User: The target is the transcription antitermination protein NusB from a Chloroflexota bacterium, and the binder is an antibody Fv.

Target: MAGARRKARRIALEALFEAEFGQRTALATLERVLADEPDAATRDHARELVAAVVRQRDVIDARIELLAPRYAVVQLARIDRTLLRLALGELLHSPTTPARVAISEWVELARSYSGEPARRLLNGVLGRVVREAAGSAGIRPDEGHG

Starting design: VH: QVQLQQPGTDLVKPGASVKLSCKASGYTFTDYYMHWVKQRPGQGLEWIGNIFPGNGNTNQNEKFKNKATLTVDKSSSTAYMHLSSLTSEDSAVYYCAIEKNFNFYWGQGTTLTVSS VL: DIVMTQSQKFMSTSVGDRVSVTCKASQNLYVYVAWYQQKPGQSPKALIYSASNRHSGVPDRFTGSGSGTDFTLTISDVQSEDLTEYFCEQQFSKSATFGGGTKLEIK

The two are predicted to dock like this:
Amino acid sequence: MAGARRKARRIALEALFEAEFGQRTALATLERVLADEPDAATRDHARELVAAVVRQRDVIDARIELLAPRYAVVQLARIDRTLLRLALGELLHSPTTPARVAISEWVELARSYSGEPARRLLNGVLGRVVREAAGSAGIRPDEGHG
Amino acid sequence: QVQLQQPGTDLVKPGASVKLSCKASGYTFTDYYMHWVKQRPGQGLEWIGNIFPGNGNTNQNEKFKNKATLTVDKSSSTAYMHLSSLTSEDSAVYYCAIEKNFNFYWGQGTTLTVSS
Amino acid sequence: DIVMTQSQKFMSTSVGDRVSVTCKASQNLYVYVAWYQQKPGQSPKALIYSASNRHSGVPDRFTGSGSGTDFTLTISDVQSEDLTEYFCEQQFSKSATFGGGTKLEIK
Repeated sequence: MAGARRKARRIALEALFEAEFGQRTALATLERVLADEPDAATRDHARELVAAVVRQRDVIDARIELLAPRYAVVQLARIDRTLLRLALGELLHSPTTPARVAISEWVELARSYSGEPARRLLNGVLGRVVREAAGSAGIRPDEGHG
Repeated sequence: QVQLQQPGTDLVKPGASVKLSCKASGYTFTDYYMHWVKQRPGQGLEWIGNIFPGNGNTNQNEKFKNKATLTVDKSSSTAYMHLSSLTSEDSAVYYCAIEKNFNFYWGQGTTLTVSS
Repeated sequence: DIVMTQSQKFMSTSVGDRVSVTCKASQNLYVYVAWYQQKPGQSPKALIYSASNRHSGVPDRFTGSGSGTDFTLTISDVQSEDLTEYFCEQQFSKSATFGGGTKLEIK
């Protein structure tokens, strides 16, 4: 299951990023990619990730602008905003994964696909989302990522 | 638990307008679109549109663009739908709902009757 | 715009039977269709998402199938409480579009 979810995040990221450049919708792009994916758990999780962004995009984008006001969504690099949309979509709209696990996975994908500035951006934004949701007086920014 | 509270009934005359309410609790009001759905007696569900409470942005079914106006009051966690120029075709049950995890969580619906 | 068509408004069946409710989309939706049940005087209840995935608490007798433009909700071993109305919905776009509904009645 953890391996399936990790692979699903990569598939979702690549499909949604490709859709930024194409004429097809994000879900149509995803289904083309998933046609070759044999594992049902990977397909199901990738569908959940992309569908959350598709159905909630304006909510997610508005939350990004509130959490990182220096960075209008249109000014972010396309890969960075794709990473943020998917990460927030999972945290807010697909709660089957523990928040700390999801954050760790998306932060690592940000470093791998974009670089250290994106890793820091996602870590800051996603940490704030968790803190606000938890009523987080007891959670410090420098506590371990498990 | 998501709870959406709607008044049970309203009776209005043709040509009037009405403002239907939906009070939300049990979740963070500004994290989800509020949807509105019409159901005429003996007929199917018809999506009217939605509103994001955080900034007031809407998406609307073109059929209802000049009929329904969606607003929110964040301080009371209440969504509103204003229906104008009422006719007998507007007599229906009107639901508010949020979408979470590919599921709609519905209010009980308000039965609107437009009658001479 | 996406149009969802349930061509049969009414279907007759008996307790214990197997019945299939159909829904046709105006374009390829892949698997992005949901099914809802609505009892008289109640709000709709979600049964199926992504064509074939049951929501938690939905009995095994409800099965969703199909892809592309043709989708089916099958009820095996129909119970008396299942004799009510069923709607499909597209979840492919950010708008929502419902079918016109199919009411199951006693034969």

How does it sit?

Model: All structures and outcomes here are computed, not measured. H: and L: mark heavy and light chain residues, numbered sequentially along each chain; unprefixed residues are the target's.

The Fv lies across a mostly helical surface. Arg55 forms salt bridges with H:Glu99 and L:Glu89. Heavy chain aromatics meet Ala51, Val59, Ala62 and His93, while light chain aromatics cover Leu27, Ala28 and Glu31.

User: The first round changes H:Asp31 to Asn, H:Lys100 to Trp and L:Asn53 to Lys. The aspartate pairs with Arg63, the lysine has no stable contact, and the asparagine grazes Asp44. What happens?

Model: The modelled interface improves, and this becomes the reference. The pose shifts, with H:Trp100 packing against Leu92, His93 and Ile139 and hydrogen bonding to the Ile139 backbone. L:Lys53 pairs with Asp44, while H:Asn31 loses the salt bridge. Added burial and the new charge pair may both help, but their effects cannot be separated.

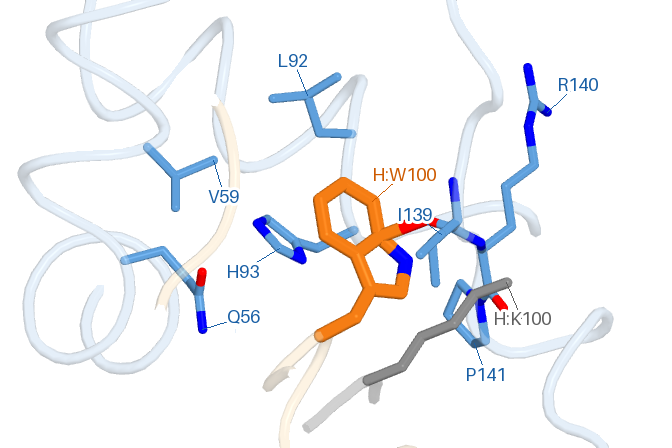
H:Lys100 to Trp near Leu92, His93 and Ile139, with the old side chain gray, the new orange and target residues blue. Only one of the repeated predictions is pictured each time, with dashes for its possible hydrogen bonds; the discussion ignores those that don't recur across predictions.

User: What about H:Asn101 to Gly, in CDR-H3? The asparagine only brushes His93.

Model: Predicted binding is essentially unchanged, so the reference stays. Glycine brushes His93 too, suggesting the side chain adds little.

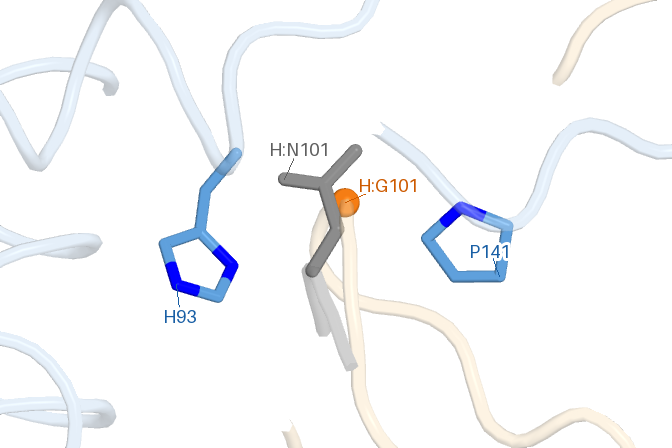
H:Asn101 to Gly beside His93 and Pro141.

User: And H:Tyr32 to Phe, in CDR-H1? The tyrosine rests on Ile139 and hydrogen bonds to its backbone.

Model: It ties in silico and is not kept. Phenylalanine loses that bond but packs against Ile139, Arg140 and Pro141, so the hydroxyl seems dispensable.

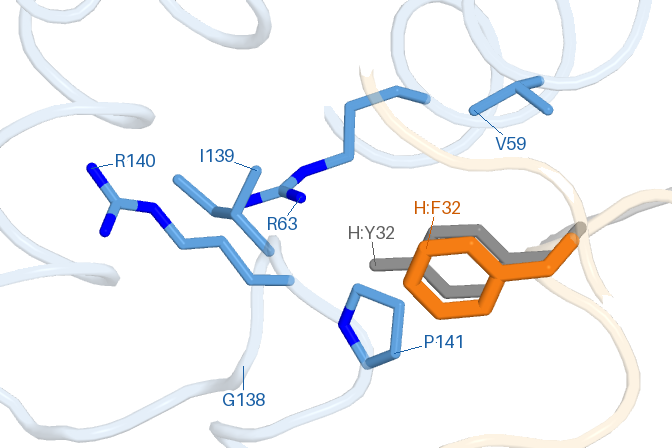
H:Tyr32 to Phe beside Ile139, Arg140 and Pro141.

User: Next is H:Phe52 to Tyr, in CDR-H2, where the ring contacts Asp58, Val59 and Ala62.

Model: This is predicted to strengthen binding and becomes the reference. Tyrosine still covers Val59 and Ala62, with no new hydrogen bond of its own. The gain may be indirect, since H:Trp100 now bonds to the Leu92 backbone and reaches Pro95.

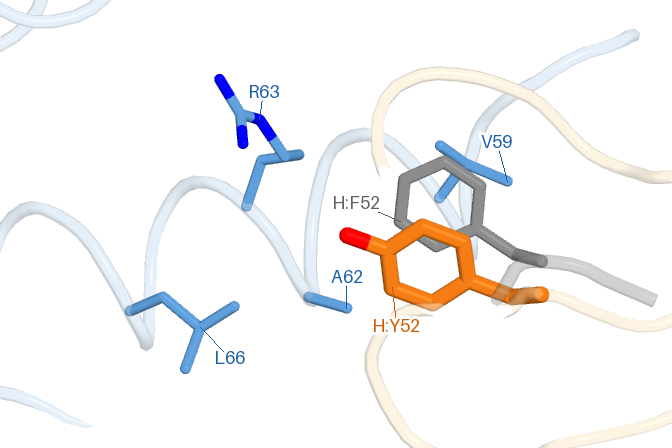
H:Phe52 to Tyr near Val59 and Ala62, with the old binder laid onto the new pose.

User: How does H:Tyr32 to Arg fare? The tyrosine now packs on His93 and bonds to the Leu92 backbone.

Model: The modelled interface deteriorates, and tyrosine stays. Arginine keeps the bond but not the packing, and H:Trp100 loses its Leu92 bond and Pro95 contact. Since phenylalanine was tolerated, the aromatic ring probably matters.

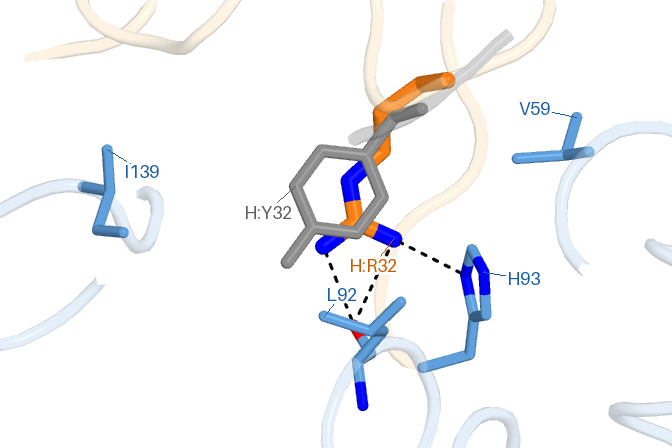
H:Tyr32 to Arg beside Leu92 and His93.

User: And L:Tyr49 to Met? This framework tyrosine touches and hydrogen bonds to Glu48.

Model: The result is level by the score, leaving the reference alone. Methionine retains the packing, and L:Lys53 switches from Asp44 to Glu48, perhaps offsetting the lost bond.

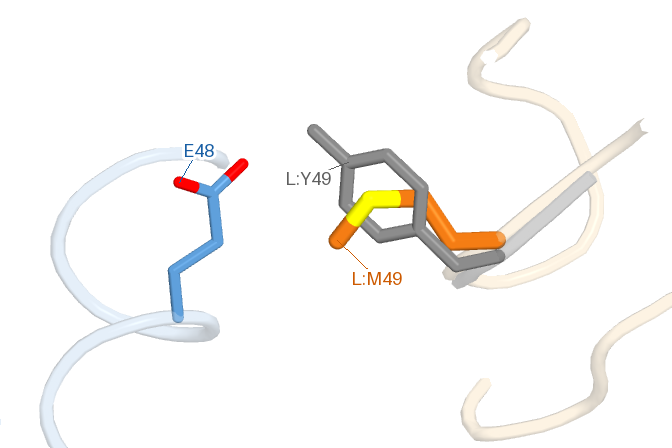
L:Tyr49 to Met beside Glu48.

User: Now H:Phe102 to Met with L:Ala96 to Val. The ring covers Glu48, Ala51 and Ala52; the alanine grazes Arg55.

Model: Predicted binding holds steady, and neither is adopted. Methionine keeps only Ala51, and valine remains marginal. A flexible hydrophobe apparently suffices over this alanine.

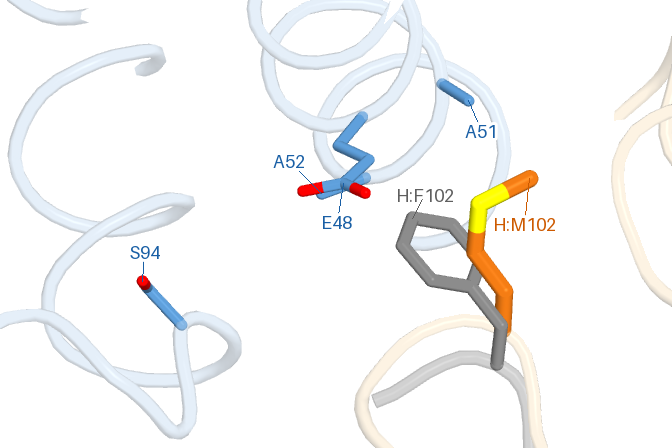
H:Phe102 to Met near Glu48, Ala51 and Ala52.

User: What of H:Asn31 to Asp, H:Tyr33 to Arg and H:Asn101 to Gly? H:Asn31 bonds to Arg63, H:Tyr33 packs on Gln56 and Val59 and bonds to Asp58, and H:Asn101 bonds to His93, backbone to backbone.

Model: The set underperforms in silico and is dropped. Glycine keeps the backbone bond, aspartate pairs with Arg63, and arginine pairs with Asp58 and bonds to the Arg55 backbone. However, CDR-L3 loses hydrogen bonds to Arg55 and the L:Lys94 salt bridge to Asp58. The arginine may be competing with that loop.

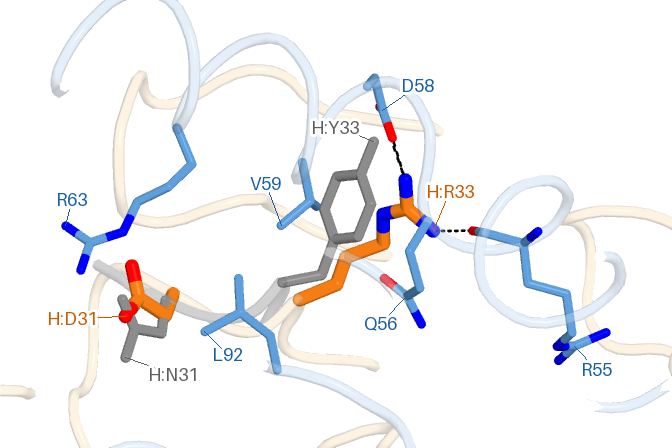
H:Tyr33 to Arg and H:Asn31 to Asp near Arg55, Asp58 and Arg63.

User: Then H:Asn31 to Gly with H:Glu99 to Met? These side chains engage Arg63 and Arg55, respectively.

Model: They are predicted to weaken binding greatly and are discarded. Both new residues make only glancing contact, and the pose shifts. Leaving Arg55 without one of its acidic partners is a plausible cause, though glycine also forfeits the Arg63 bond.

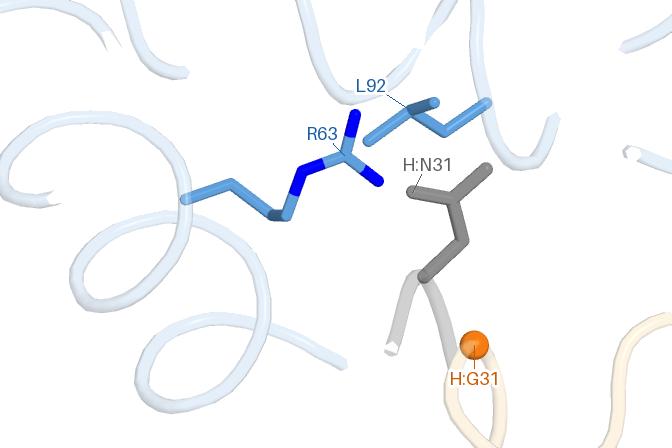
H:Asn31 to Gly near Arg63 and Leu92.

User: Consider H:Tyr32 to Val, L:Tyr49 to Glu and L:Gln91 to His. The originals contact Leu92 and His93, Glu48, and Arg55, respectively.

Model: This is inferior by the score, so the reference stands. In a shifted pose, valine meets Gln56 and Ile139, histidine makes a backbone hydrogen bond with Arg55, and glutamate sits close to Glu48. Charge repulsion and the missing ring at H:32 could both contribute.

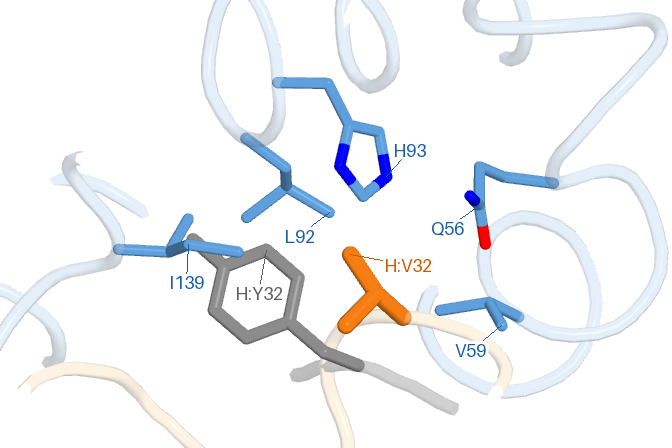
H:Tyr32 to Val near Gln56, Leu92, His93 and Ile139.

User: What about H:Tyr32 to Gln, H:Phe104 to Leu and L:Tyr30 to Asn? H:Tyr32 holds Leu92 and His93, H:Phe104 skims Arg55, and L:Tyr30 covers Ala28 and Glu31.

Model: The modelled interface deteriorates sharply, and none is kept. Glutamine bonds to His93, leucine has no lasting contact, and asparagine touches only Glu31. H:Trp100 again loses its Leu92 bond. Small polar groups probably cannot replace the tyrosines' broad packing, though no replacement is isolated.

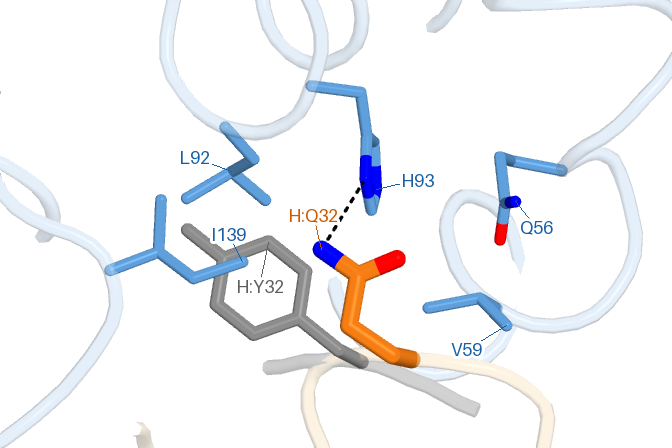
H:Tyr32 to Gln beside Leu92 and His93.

User: And H:Thr28 to His? The threonine hydrogen bonds to Ser136.

Model: No real change is predicted, and threonine stays. Histidine makes the same bond, so either polar side chain seems adequate.

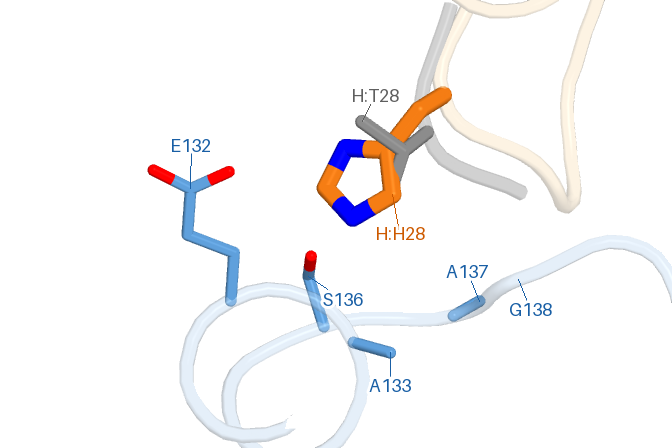
H:Thr28 to His beside Ser136.

User: Next come H:Gly26 to Gln, H:Tyr52 to Ala and H:Asn59 to Lys. The tyrosine covers Val59 and Ala62; the glycine and asparagine just reach Ala137 and Asp58.

Model: The variant matches the reference in silico without displacing it. Glutamine and alanine make faint contact, and lysine nothing stable. H:Tyr33 gains packing and a backbone bond at Asp58, perhaps compensating for the lost ring.

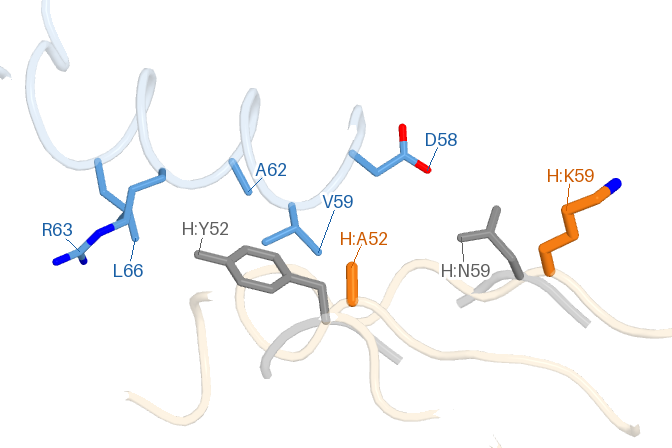
H:Tyr52 to Ala and H:Asn59 to Lys near Asp58, Val59 and Ala62.

User: How about H:Tyr33 to Leu, H:Tyr52 to His and L:Tyr30 to Leu? H:Tyr33 engages Gln56, Asp58 and Val59, H:Tyr52 meets Val59 and Ala62, and L:Tyr30 meets Ala28 and Glu31.

Model: The combination is far inferior by the score and is set aside. H:His52 and L:Leu30 keep their packing partners, but H:Leu33 retains only Val59, and L:Tyr32 slips off Arg47 and Ala51. Losing the H:Tyr33 contacts may matter, but the blame cannot be assigned.

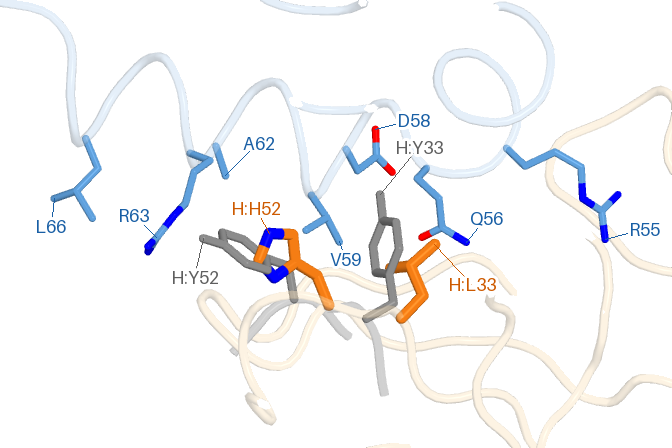
H:Tyr52 to His and H:Tyr33 to Leu near Gln56, Asp58, Val59 and Ala62.

User: Now H:Tyr52 to Val with L:Ser93 to Asn. The tyrosine lies on Val59 and Ala62, and the serine makes a backbone hydrogen bond with Arg55.

Model: The pair outperforms in silico and becomes the reference. Valine packs against Asp58 and Val59, and asparagine preserves the Arg55 bond. H:Tyr33 packs on Asp58, bonding to its backbone instead of its side chain. Valine may leave room for this while keeping more contact than alanine, though the asparagine could contribute too.

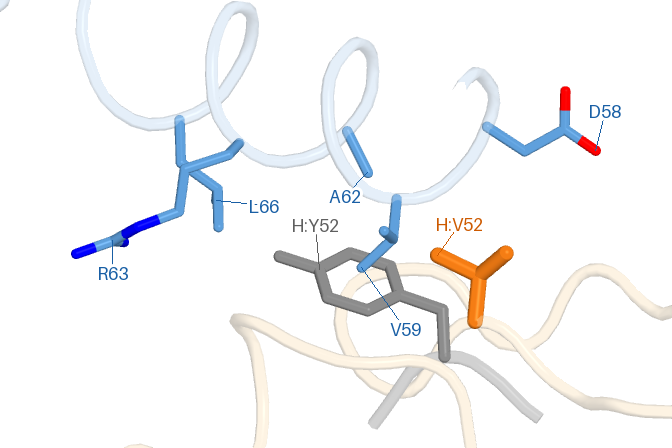
H:Tyr52 to Val near Asp58, Val59 and Ala62.

User: And H:Asn101 to Arg, L:Tyr30 to Phe and L:Asn93 to Arg? The asparagines make backbone bonds with His93 and Arg55, respectively, and the tyrosine covers Ala28 and Glu31.

Model: Predicted binding weakens, so the reference remains. Both light chain replacements keep their contacts. H:Arg101 pairs with Glu48 and Glu143 and touches Pro95, but the His93 bond disappears, as does the L:Tyr49 bond to Glu48. The new salt bridges may cost more than they bring.

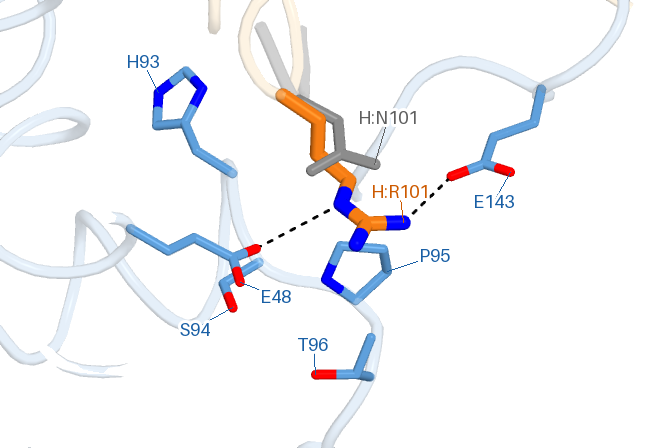
H:Asn101 to Arg near Glu48, His93, Pro95 and Glu143.

User: Which design is best overall?

Model: The round 15 design, which far outperforms the start in silico and has a confidently modelled interface. It carries H:Asp31 to Asn, H:Phe52 to Val, H:Lys100 to Trp, L:Asn53 to Lys and L:Ser93 to Asn.

Final design: VH: QVQLQQPGTDLVKPGASVKLSCKASGYTFTNYYMHWVKQRPGQGLEWIGNIVPGNGNTNQNEKFKNKATLTVDKSSSTAYMHLSSLTSEDSAVYYCAIEWNFNFYWGQGTTLTVSS VL: DIVMTQSQKFMSTSVGDRVSVTCKASQNLYVYVAWYQQKPGQSPKALIYSASKRHSGVPDRFTGSGSGTDFTLTISDVQSEDLTEYFCEQQFNKSATFGGGTKLEIK

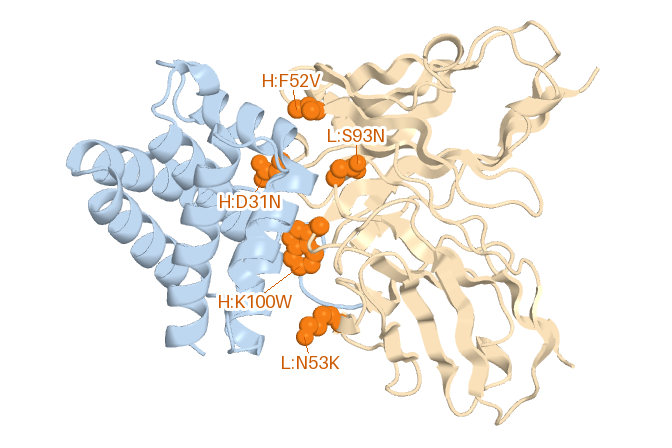
The whole final complex, with the target pale blue, the binder pale orange and side chains that differ from the start as orange spheres.

User: What does this target want from a binder?

Model: The predictions favor surrounding Arg55 with acids at H:99 and L:89 and backbone hydrogen bonds from CDR-L3. They favor an aromatic ring at H:32 and, judging from a combined change, tryptophan at H:100, against the loops bearing Leu92, His93 and Pro141. The best models also keep tyrosine at H:33 by Asp58 and Val59, tyrosines at L:30 and L:32 by Glu31, and lysine at L:53 near Asp44. H:52 needs no ring, and a compact valine suits it.

They disfavor arginine at H:32. Less certainly, because the replacements came in groups, they argue against removing the H:99 charge, replacing the H:33 or L:30 tyrosines, placing an acid beside Glu48, and adding salt bridges that displace existing contacts.